Target, a DUF4265 domain-containing protein from Cytophagales: MHKSRQESLSDSYTKVYFHFFNTVLDEDYTESLWAQVVNAEEGKYRLDNIPFFVKSYALADIVYAQLQNEELVVQGLVAESGNSTLQIIFFKEKLIHQVQNKLESMGCDWEGSHLPDYFSVNIPKQLVYKPIERYLQELEKQEVLSYREACLAHGSS

Starting binder, a nanobody (VHH): EVQLVESGGGLVQPGGSLTLSCAASGFTFKPYNFAWYRQAPGKKRELVAGVLFDGITSYMDSVKGRFTISRDNAKNSVYLQMNSLRAEDTAVYYCAAGSVFEEEEEDMYWGQGTLVTVSS

Here is the predicted structure of the unmutated complex.
């Protein structure tokens, strides 16, 4: 009997949806993230994925979401987790695993996507960001990757 | 200096074909989304086709099946193959680019445009 799996399946989790605009394609886009239900009556949900395209949110942030057209659509931030989010695209695919392993060794988490050259990174609030920033800036100078500080809570709160 | 340079426009008969090219320089090409827009005289600029940094494409309804957008990351170029051209396709065609990480309209790059005229 898988007690841990059954207990995880009984947790109150749902999808929340972020709507954002892509100016190049002149189209609205949607990203969904898993979230733990904090208080459904108050519309409060704790993010359980590292944001992949959306800006200004991080893993474990508490967000306010409202039901719109059968989707829980995020309206804003309720409480910062203190974590930060980076979003990275690689130019040199053969180096992806090396960089992912290095980031893990520094204490970061990452999530991949259906896009093999693109992944998101969580920087837990207890880490010092500067060494991670220095590492990525050097790789960016070498044209190994490009990255965005999609949500930078380190040194900002 | 960032540049997008379109070429391949011209005069063509209805039912004919043209290939538009957009050569990009002055920035790292791969993390950019590209689109072709067009503007006929007296009309608003409209999106024709787009290609995302990962190669996914989209098209306006009136050009589906006739136009094909593609990108070549090795040549820093974007193409629009236009087949079965119609009079209503007459417009100045613009190449546009936006970083996958920057989504504001004022941060988009635009080419100078290339004229396509479809006339009998």
């Amino acid at each position: 009997m898988h007690k841990s799996r059954q207990e995880s399946l009984s947790d109150s989790y749902t999808k929340v949806y972020f709507h954002f605009f892509n100016t190049v394609l002149d189209e609205d886009y949607t990203e969904s993230l898993w979230a733990q239900v904090v208080n459904a009556e108050e519309g409060k949900y704790r993010l359980d994925n590292i944001p992949f395209f959306v800006k200004s949110y991080a893993l474990a942030d508490i967000v306010y979401a409202q039901l719109q057209n059968e989707e829980l659509v995020v309206q804003g931030l309720v409480a910062e987790s203190g974590n930060s989010t980076l979003q990275i695209i690689f130019f040199k695919e053969k180096l992806i695993h090396q960089v992912q392993n290095k980031l893990e060794s520094m204490g970061c988490d990452w999530e991949g996507s259906h896009l093999p050259d693109y992944f998101s990174v969580n920087i837990p609030k207890q880490l010092v960001y500067k060494p991670i920033e220095r590492y990525l800036q050097e790789l960016e100078k070498q044209e190994v990757l490009s990255y965005r500080e999609a949500c930078l809570a380190h040194g900002s709160s | 200096e960032v540049q997008l340079v379109e070429s391949g426009g011209g005069l063509v008969q209805p039912g004919g074909s043209l290939t538009l090219s957009c050569a990009a320089s002055g920035f790292t090409f791969k993390p950019y989304n590209f689109a072709w827009y067009r503007q006929a005289p007296g009309k608003k600029r409209e999106l024709v086709a787009g290609v995302l940094f990962d190669g996914i494409t989209s098209y306006m309804d009136s050009v589906k099946g006739r136009f094909t957008i593609s990108r070549d990351n090795a040549k820093n170029s974007v193409y629009l193959q236009m087949n079965s051209l119609r009079a209503e396709d007459t417009a100045v065609y613009y190449c546009a680019a936006g970083s996958v990480f920057e989504e504001e309209e004022e941060d988009m790059y635009w080419g100078q445009g290339t004229l396509v005229t479809v006339s009998s």

The site consisted of several strands of the target and their adjoining loops. On one side, the target's Thr23, Val24 and Leu25 lay against the nanobody's framework and CDRs. On the other, the CDRs covered a largely hydrophobic patch formed by the target's Ile89, Phe91, Leu115 and Tyr118, with Asp117 and Arg148 nearby. Residues are numbered sequentially along each chain, not by an antibody scheme. All structures and effects on binding came from computation rather than experiment.

## Round 1: Lys30 to Met

Lys30 in CDR1 formed a salt bridge with target Asp117. When Met was put in its place, predicted affinity held. Met30 rested against target Phe91 instead, so a nonpolar contact may have offset the lost charge pair. The starting design remained the current lead.

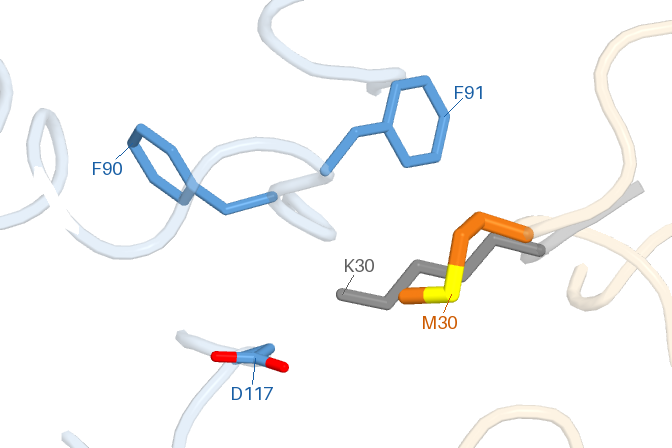
Lys30 to Met, with the old side chain in gray, the new one in orange and target Phe90, Phe91 and Asp117 in blue. The close-ups each come from a single predicted structure, whose polar contacts are dashed; the text follows the consensus of the predictions, so the two can differ.

## Round 2: Gly50 to Ala

Gly50 in CDR2 only grazed target Leu25. The Ala variant showed poorer predicted binding and was dropped. It could not be placed reliably on the target, so contacts offered no explanation, though the position may lack room for even a methyl group.

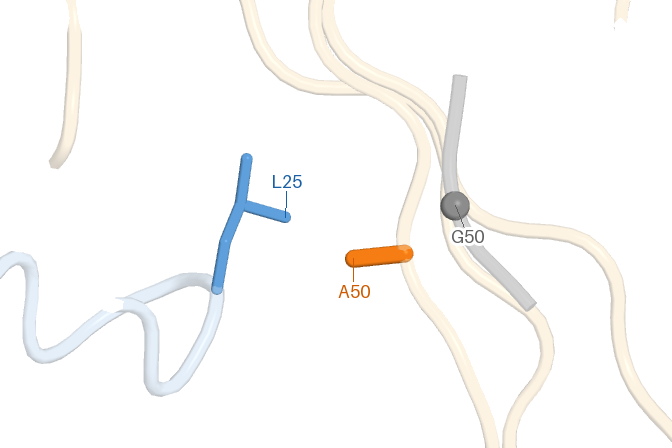
Gly50 to Ala beside target Leu25.

## Round 3: Glu103 to Asp

Glu103 in CDR3 hydrogen-bonded through its backbone to target Thr23. With Asp there, the modelled complex seemed just as tightly bound. The shorter acid formed a salt bridge with target Lys55 in place of that bond, apparently an even exchange. Glu103 was retained.

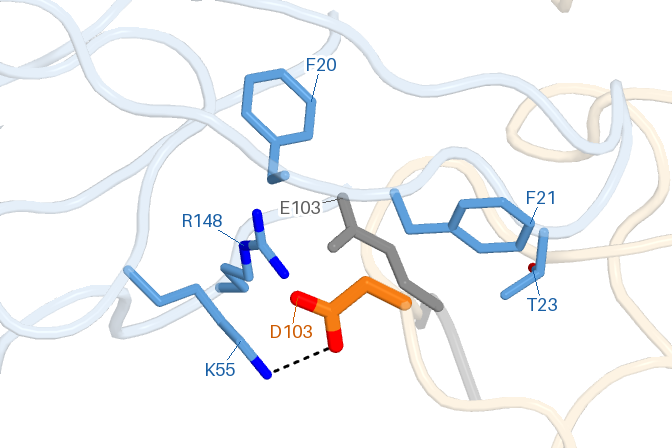
Glu103 to Asp among target Phe20, Phe21, Thr23, Lys55 and Arg148.

## Round 4: Met108 to Phe

Met108 in CDR3 lay against target Thr23 and Val24. Compared with the current lead, the computed effect of Phe was flat. The ring kept only the Val24 contact, while binder Ser58 gained a hydrogen bond to the backbone of target Leu25. These shifts may have cancelled, and the mutation was not kept.

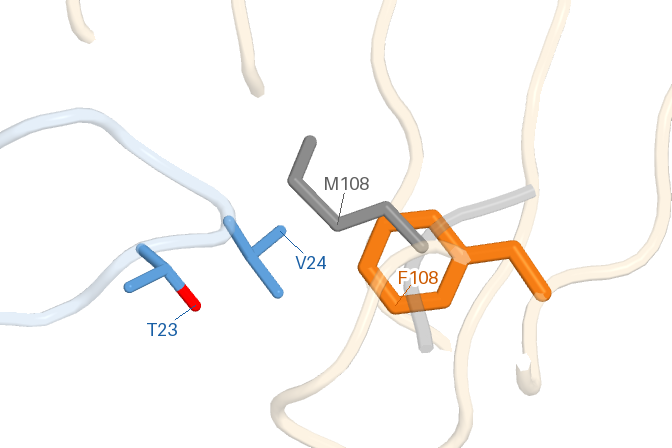
Met108 to Phe next to target Thr23 and Val24.

## Round 5: Pro31 to Gly

Pro31 in CDR1 sat against target Ile89 and Phe91. The outcome of mutating it to Gly was a large predicted gain in binding. Gly31 scarcely reached either residue, so its own contacts did not explain the gain. Removing proline's rigid ring may have let the loop settle better over the hydrophobic patch. This variant became the current lead.

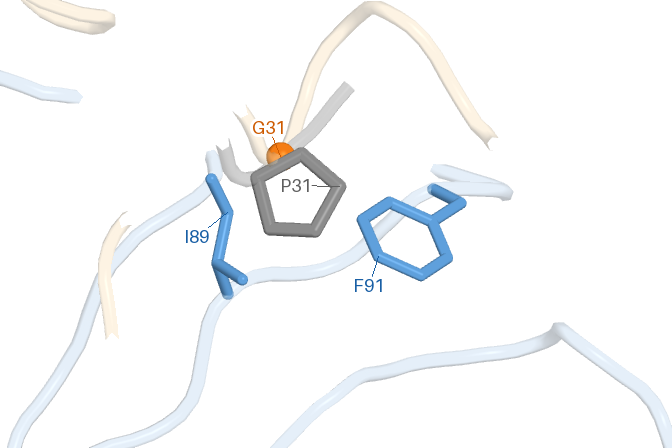
Pro31 to Gly with target Ile89 and Phe91.

## Round 6: Asp54 to Asn and Glu103 to Leu

Asp54 in CDR2 contacted target Leu115. In the current lead, Glu103 made salt bridges with target Lys55 and Arg148 as well as its backbone bond to Thr23. Predicted binding with Asn54 and Leu103 worsened, and both were discarded.

Asn54 only brushed Leu115. Leu103 kept a backbone bond to Thr23 and met target Phe20 and Asn22, but could not form the salt bridges. Elsewhere, binder Lys30 lost its salt bridges to target Glu93 and Asp117, while binder Tyr37 gained a bond to the Thr23 backbone and binder Val100 reached target Ile89. The lost charge pairs may have outweighed these gains, but neither mutation could be blamed alone.

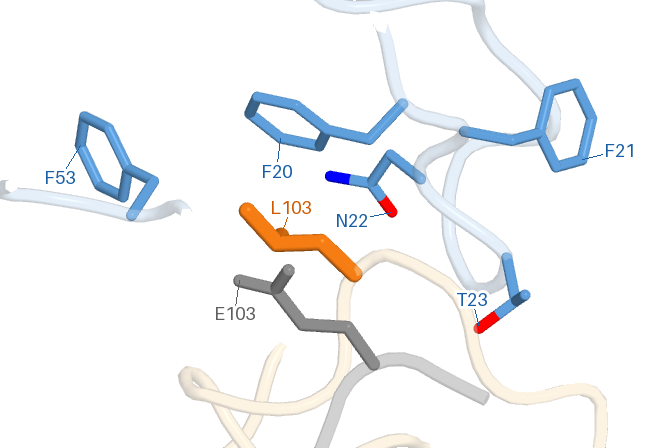
Glu103 to Leu, with the old binder laid onto the new pose, near target Phe20, Phe21, Asn22, Thr23 and Phe53.

## Round 7: Asn33 to Asp

Asn33 in CDR1 rested on target Val24. When Asp was introduced, predicted affinity fell. Asp33 kept that contact and added a hydrogen bond to target Asn22, which probably did not repay the cost of placing a charge against a nonpolar side chain. Asn33 stayed.

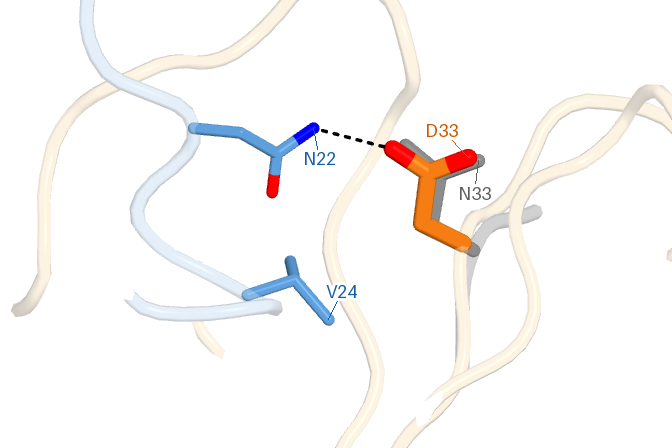
Asn33 to Asp beside target Asn22 and Val24.

## Round 8: Val100 to Ile

Val100 in CDR3 made only marginal contact with target Arg148. The Ile variant showed better predicted binding and became the current lead. Ile100 nestled against target Ile89 and Tyr118, suggesting that one extra carbon carried the branched side chain onto the hydrophobic patch.

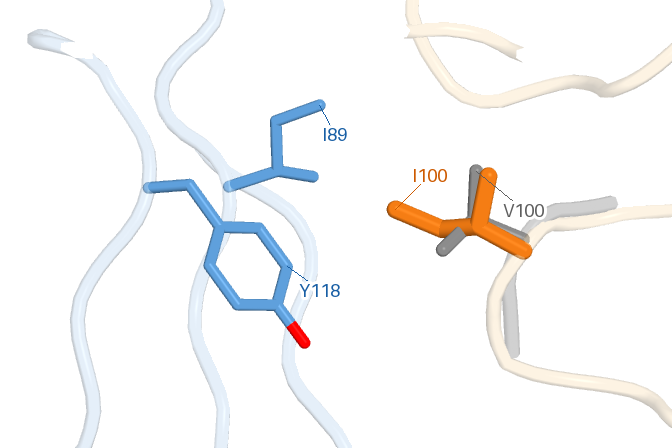
Val100 to Ile with target Ile89 and Tyr118.

## Round 9: Asn33 to Arg

Asn33 still lay against target Val24. With Arg there, the modelled complex seemed far more loosely bound, and the mutation was rejected. Arg33 kept the contact and binder Ser58 reached target Glu27, but binder Tyr37 lost its hydrogen bond to the Val24 backbone and binder Met108 left target Thr23. Together with the Asp result, this suggested that neither charge suited the position, with arginine's bulk perhaps also disturbing the target loop.

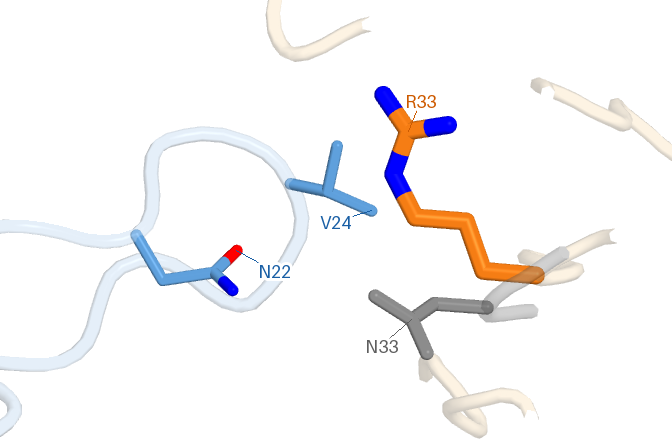
Asn33 to Arg beside target Asn22 and Val24.

## Round 10: Phe53 to Leu

The binder's Phe53, in CDR2, sat among the target's Ile89, Leu115, Tyr118 and its own Phe53. Against the current lead, the computed effect of Leu was strongly negative, and Phe was retained. No dependable bound arrangement emerged. Leucine is also hydrophobic, so the patch probably required the reach and flat face of the aromatic ring.

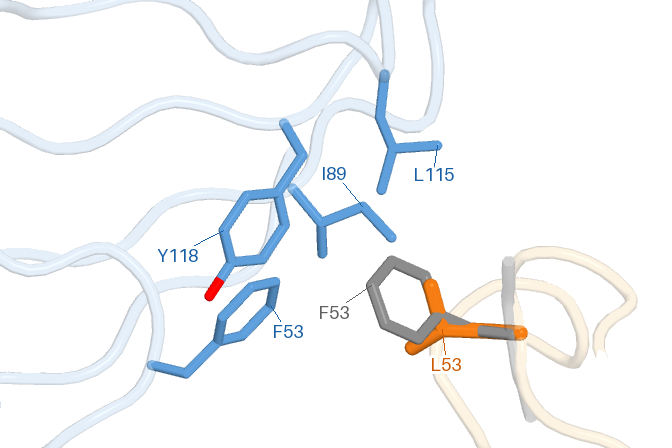
Binder Phe53 to Leu, with the variant laid onto the earlier design's pose, among target Phe53, Ile89, Leu115 and Tyr118.

## Round 11: Val51 to Ile and Phe101 to Tyr

Val51 in CDR2 lightly touched target Leu25, whereas Phe101 in CDR3 was surrounded by target Gln87, Ile88, Ile89, Tyr118, Ser146, Tyr147 and Arg148. The outcome of introducing Ile51 and Tyr101 was a large predicted loss of binding, and neither was kept.

Ile51 remained peripheral. Tyr101 hydrogen-bonded to the backbones of Gln87, Ile89 and Ser146 but lost contact with Ile88 and Tyr118, and binder Met108 left target Thr23. Accommodating the hydroxyl may have shifted the ring out of a close fit, although a contribution from Ile51 could not be excluded.

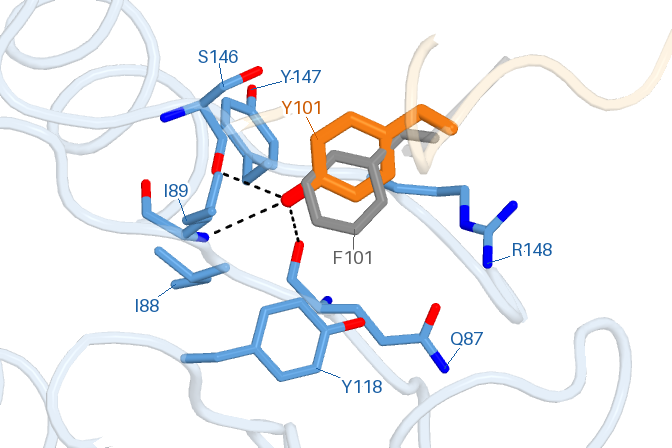
Phe101 to Tyr among target Gln87, Ile88, Ile89, Tyr118, Ser146, Tyr147 and Arg148.

## Round 12: Gly55 to Ser

Gly55 in CDR2 had no consistent contact with the target. Predicted binding with Ser held. Ser55 found no lasting partner either, as might be expected outside the interface, and the current lead was unchanged.

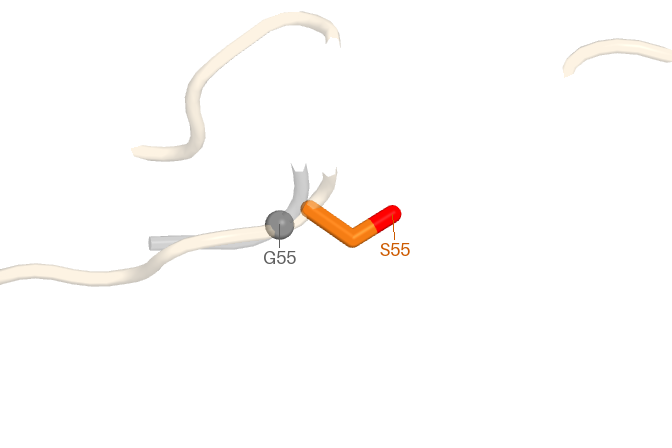
Gly55 to Ser, with no target residue close enough to be drawn.

## Round 13: Glu103 to Asn

Glu103 had its backbone bond to target Thr23 and a salt bridge with target Arg148. When Asn replaced it, predicted affinity stayed level. Asn103 lay against Thr23 and hydrogen-bonded to it and to the backbone of target Phe21. These neutral bonds plausibly compensated for the salt bridge. Glu103 again stayed.

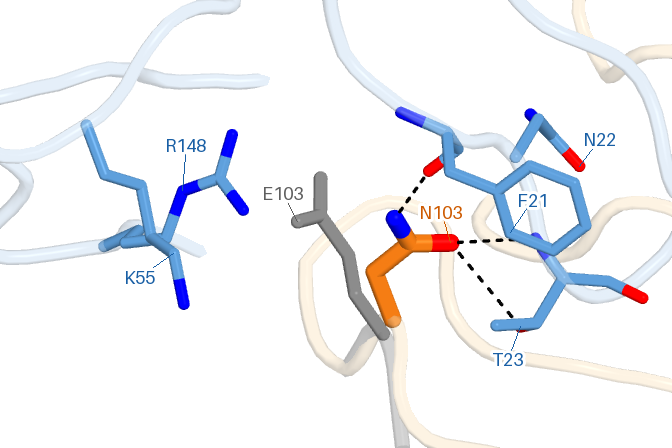
Glu103 to Asn near target Phe21, Asn22, Thr23, Lys55 and Arg148.

## Round 14: Ile56 to Thr and Gly98 to Ile

Ile56 in CDR2 skimmed target Tyr29, and Gly98 in CDR3 hardly reached target Val24. The variant carrying Thr56 and Ile98 showed better predicted binding and became the current lead.

Thr56 settled against target Leu25, while Ile98 still only grazed Val24. Binder Leu52 gained contact with Val24, binder Ser58 bonded to the Leu25 backbone, and framework Leu47 moved from Leu25 to target Asp26. Binder Tyr37 lost its bond to Val24, and binder Met108 its contact with target Thr23. The target loop appeared to have reseated favorably, but the two mutations' contributions could not be separated.

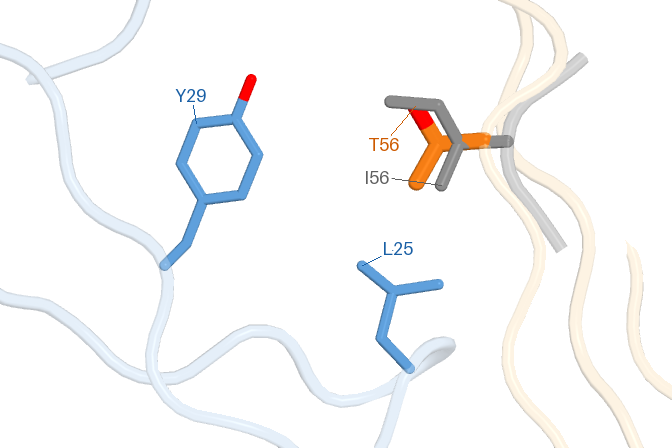
Ile56 to Thr with target Leu25 and Tyr29.

## Round 15: Thr57 to Leu

Thr57 in CDR2 made glancing contact with target Leu25. With Leu there, the modelled complex seemed as tightly bound as before. Leu57 engaged that residue no further, so its added nonpolar surface probably went unused. It was not carried forward.

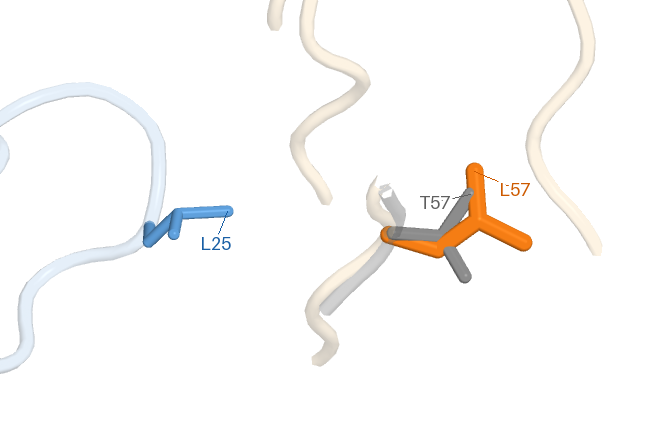
Thr57 to Leu near target Leu25.

## Round 16: Glu105 to Asn

Glu105 in CDR3 just brushed target Thr23. Relative to the current lead, the computed effect of Asn was flat. The contact remained faint, suggesting that charge mattered little at this edge of the interface. Glu105 was retained.

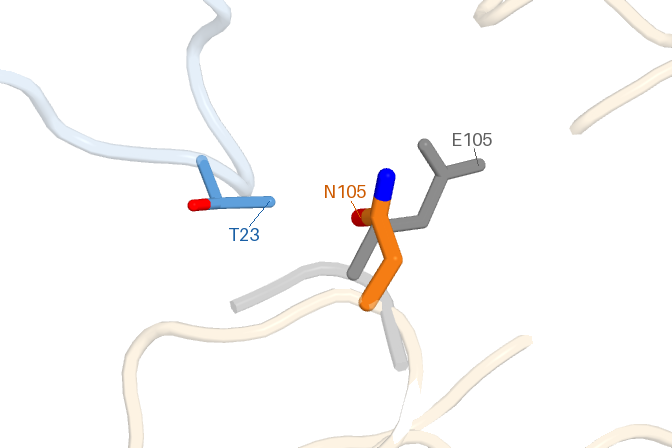
Glu105 to Asn near target Thr23.

## Round 17: Asp54 to Thr

Asp54 leaned on target Leu115. The outcome of mutating it to Thr was no real change in predicted binding. Thr54 preserved the contact, which apparently did not depend on a negative charge. The current lead stood.

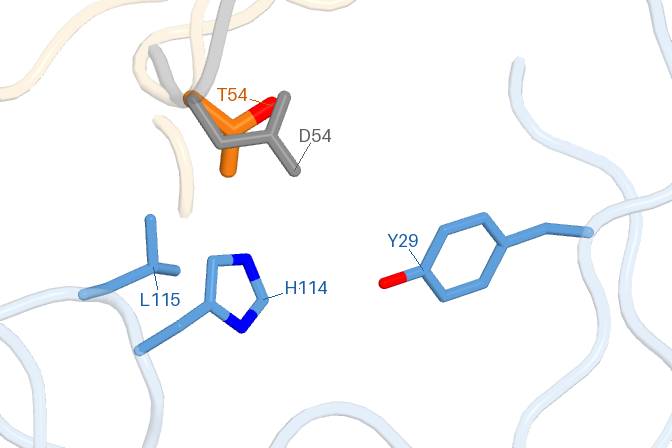
Asp54 to Thr with target Tyr29, His114 and Leu115.

## Round 18: Ile98 to Leu

Ile98, introduced in round 14, made only slight contact with target Val24. Predicted binding with Leu improved, and the mutation was kept. Leu98 fitted against Val24. Because the two side chains are isomers, the gain likely came from shape, with leucine branching farther from the backbone and meeting the valine better.

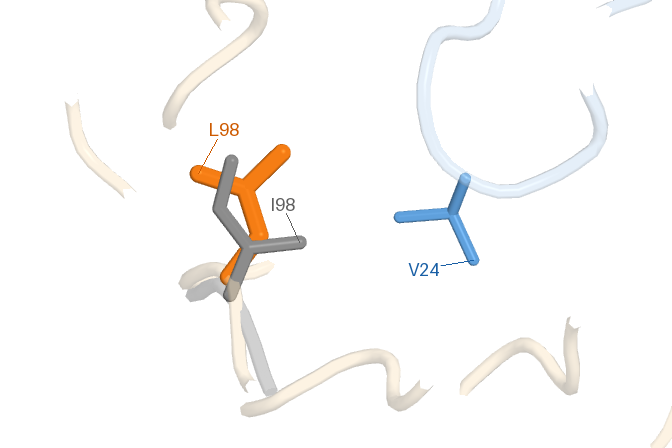
Ile98 to Leu beside target Val24.

## The resulting design

The best design overall was the round 18 variant: EVQLVESGGGLVQPGGSLTLSCAASGFTFKGYNFAWYRQAPGKKRELVAGVLFDGTTSYMDSVKGRFTISRDNAKNSVYLQMNSLRAEDTAVYYCAALSIFEEEEEDMYWGQGTLVTVSS

It differed from the start by Pro31 to Gly, Ile56 to Thr, Gly98 to Leu and Val100 to Ile. It was predicted to bind far better, and its interface was modelled with confidence.

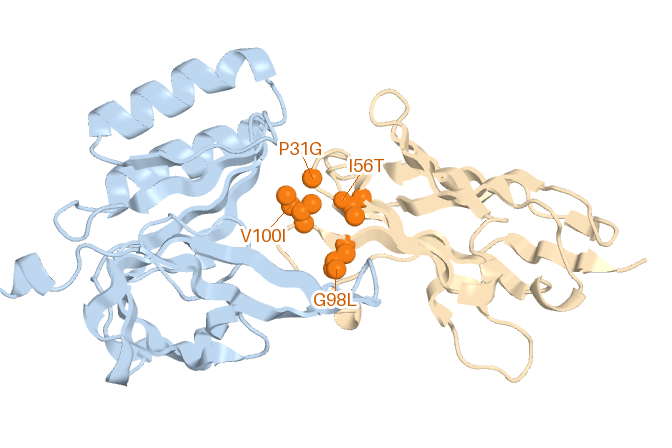
The whole final complex, with the target in pale blue, the binder in pale orange and the side chains that differ from the start as orange spheres.

## What the predictions favored

On the hydrophobic patch around target Ile89 and Tyr118, the predictions favored phenylalanine at binder positions 53 and 101, supported by isoleucine at 100. Nearby, flexible glycine was strongly preferred to proline at 31. Against the target's Val24 and Leu25, they favored leucine at binder position 98 and compact, neutral asparagine at 33, with binder Leu52 and Ser58 also holding the loop. Thr56 was part of an improvement but was never tested alone. Polar side chains suited position 103, where Glu, Asp and Asn performed alike, and the single mutations at 30, 54, 55, 57, 105 and 108 made little difference.

The predictions argued against a charge at binder position 33, enlarging Gly50 and trading the ring at 53 for leucine. Tyr101 and Leu103 were also suspect, although each was tested only alongside another mutation. Extra hydrogen bonds did not by themselves improve predicted binding, and the clearest gains on this target came with a less constrained CDR1 residue and nonpolar side chains shaped to fit its surface.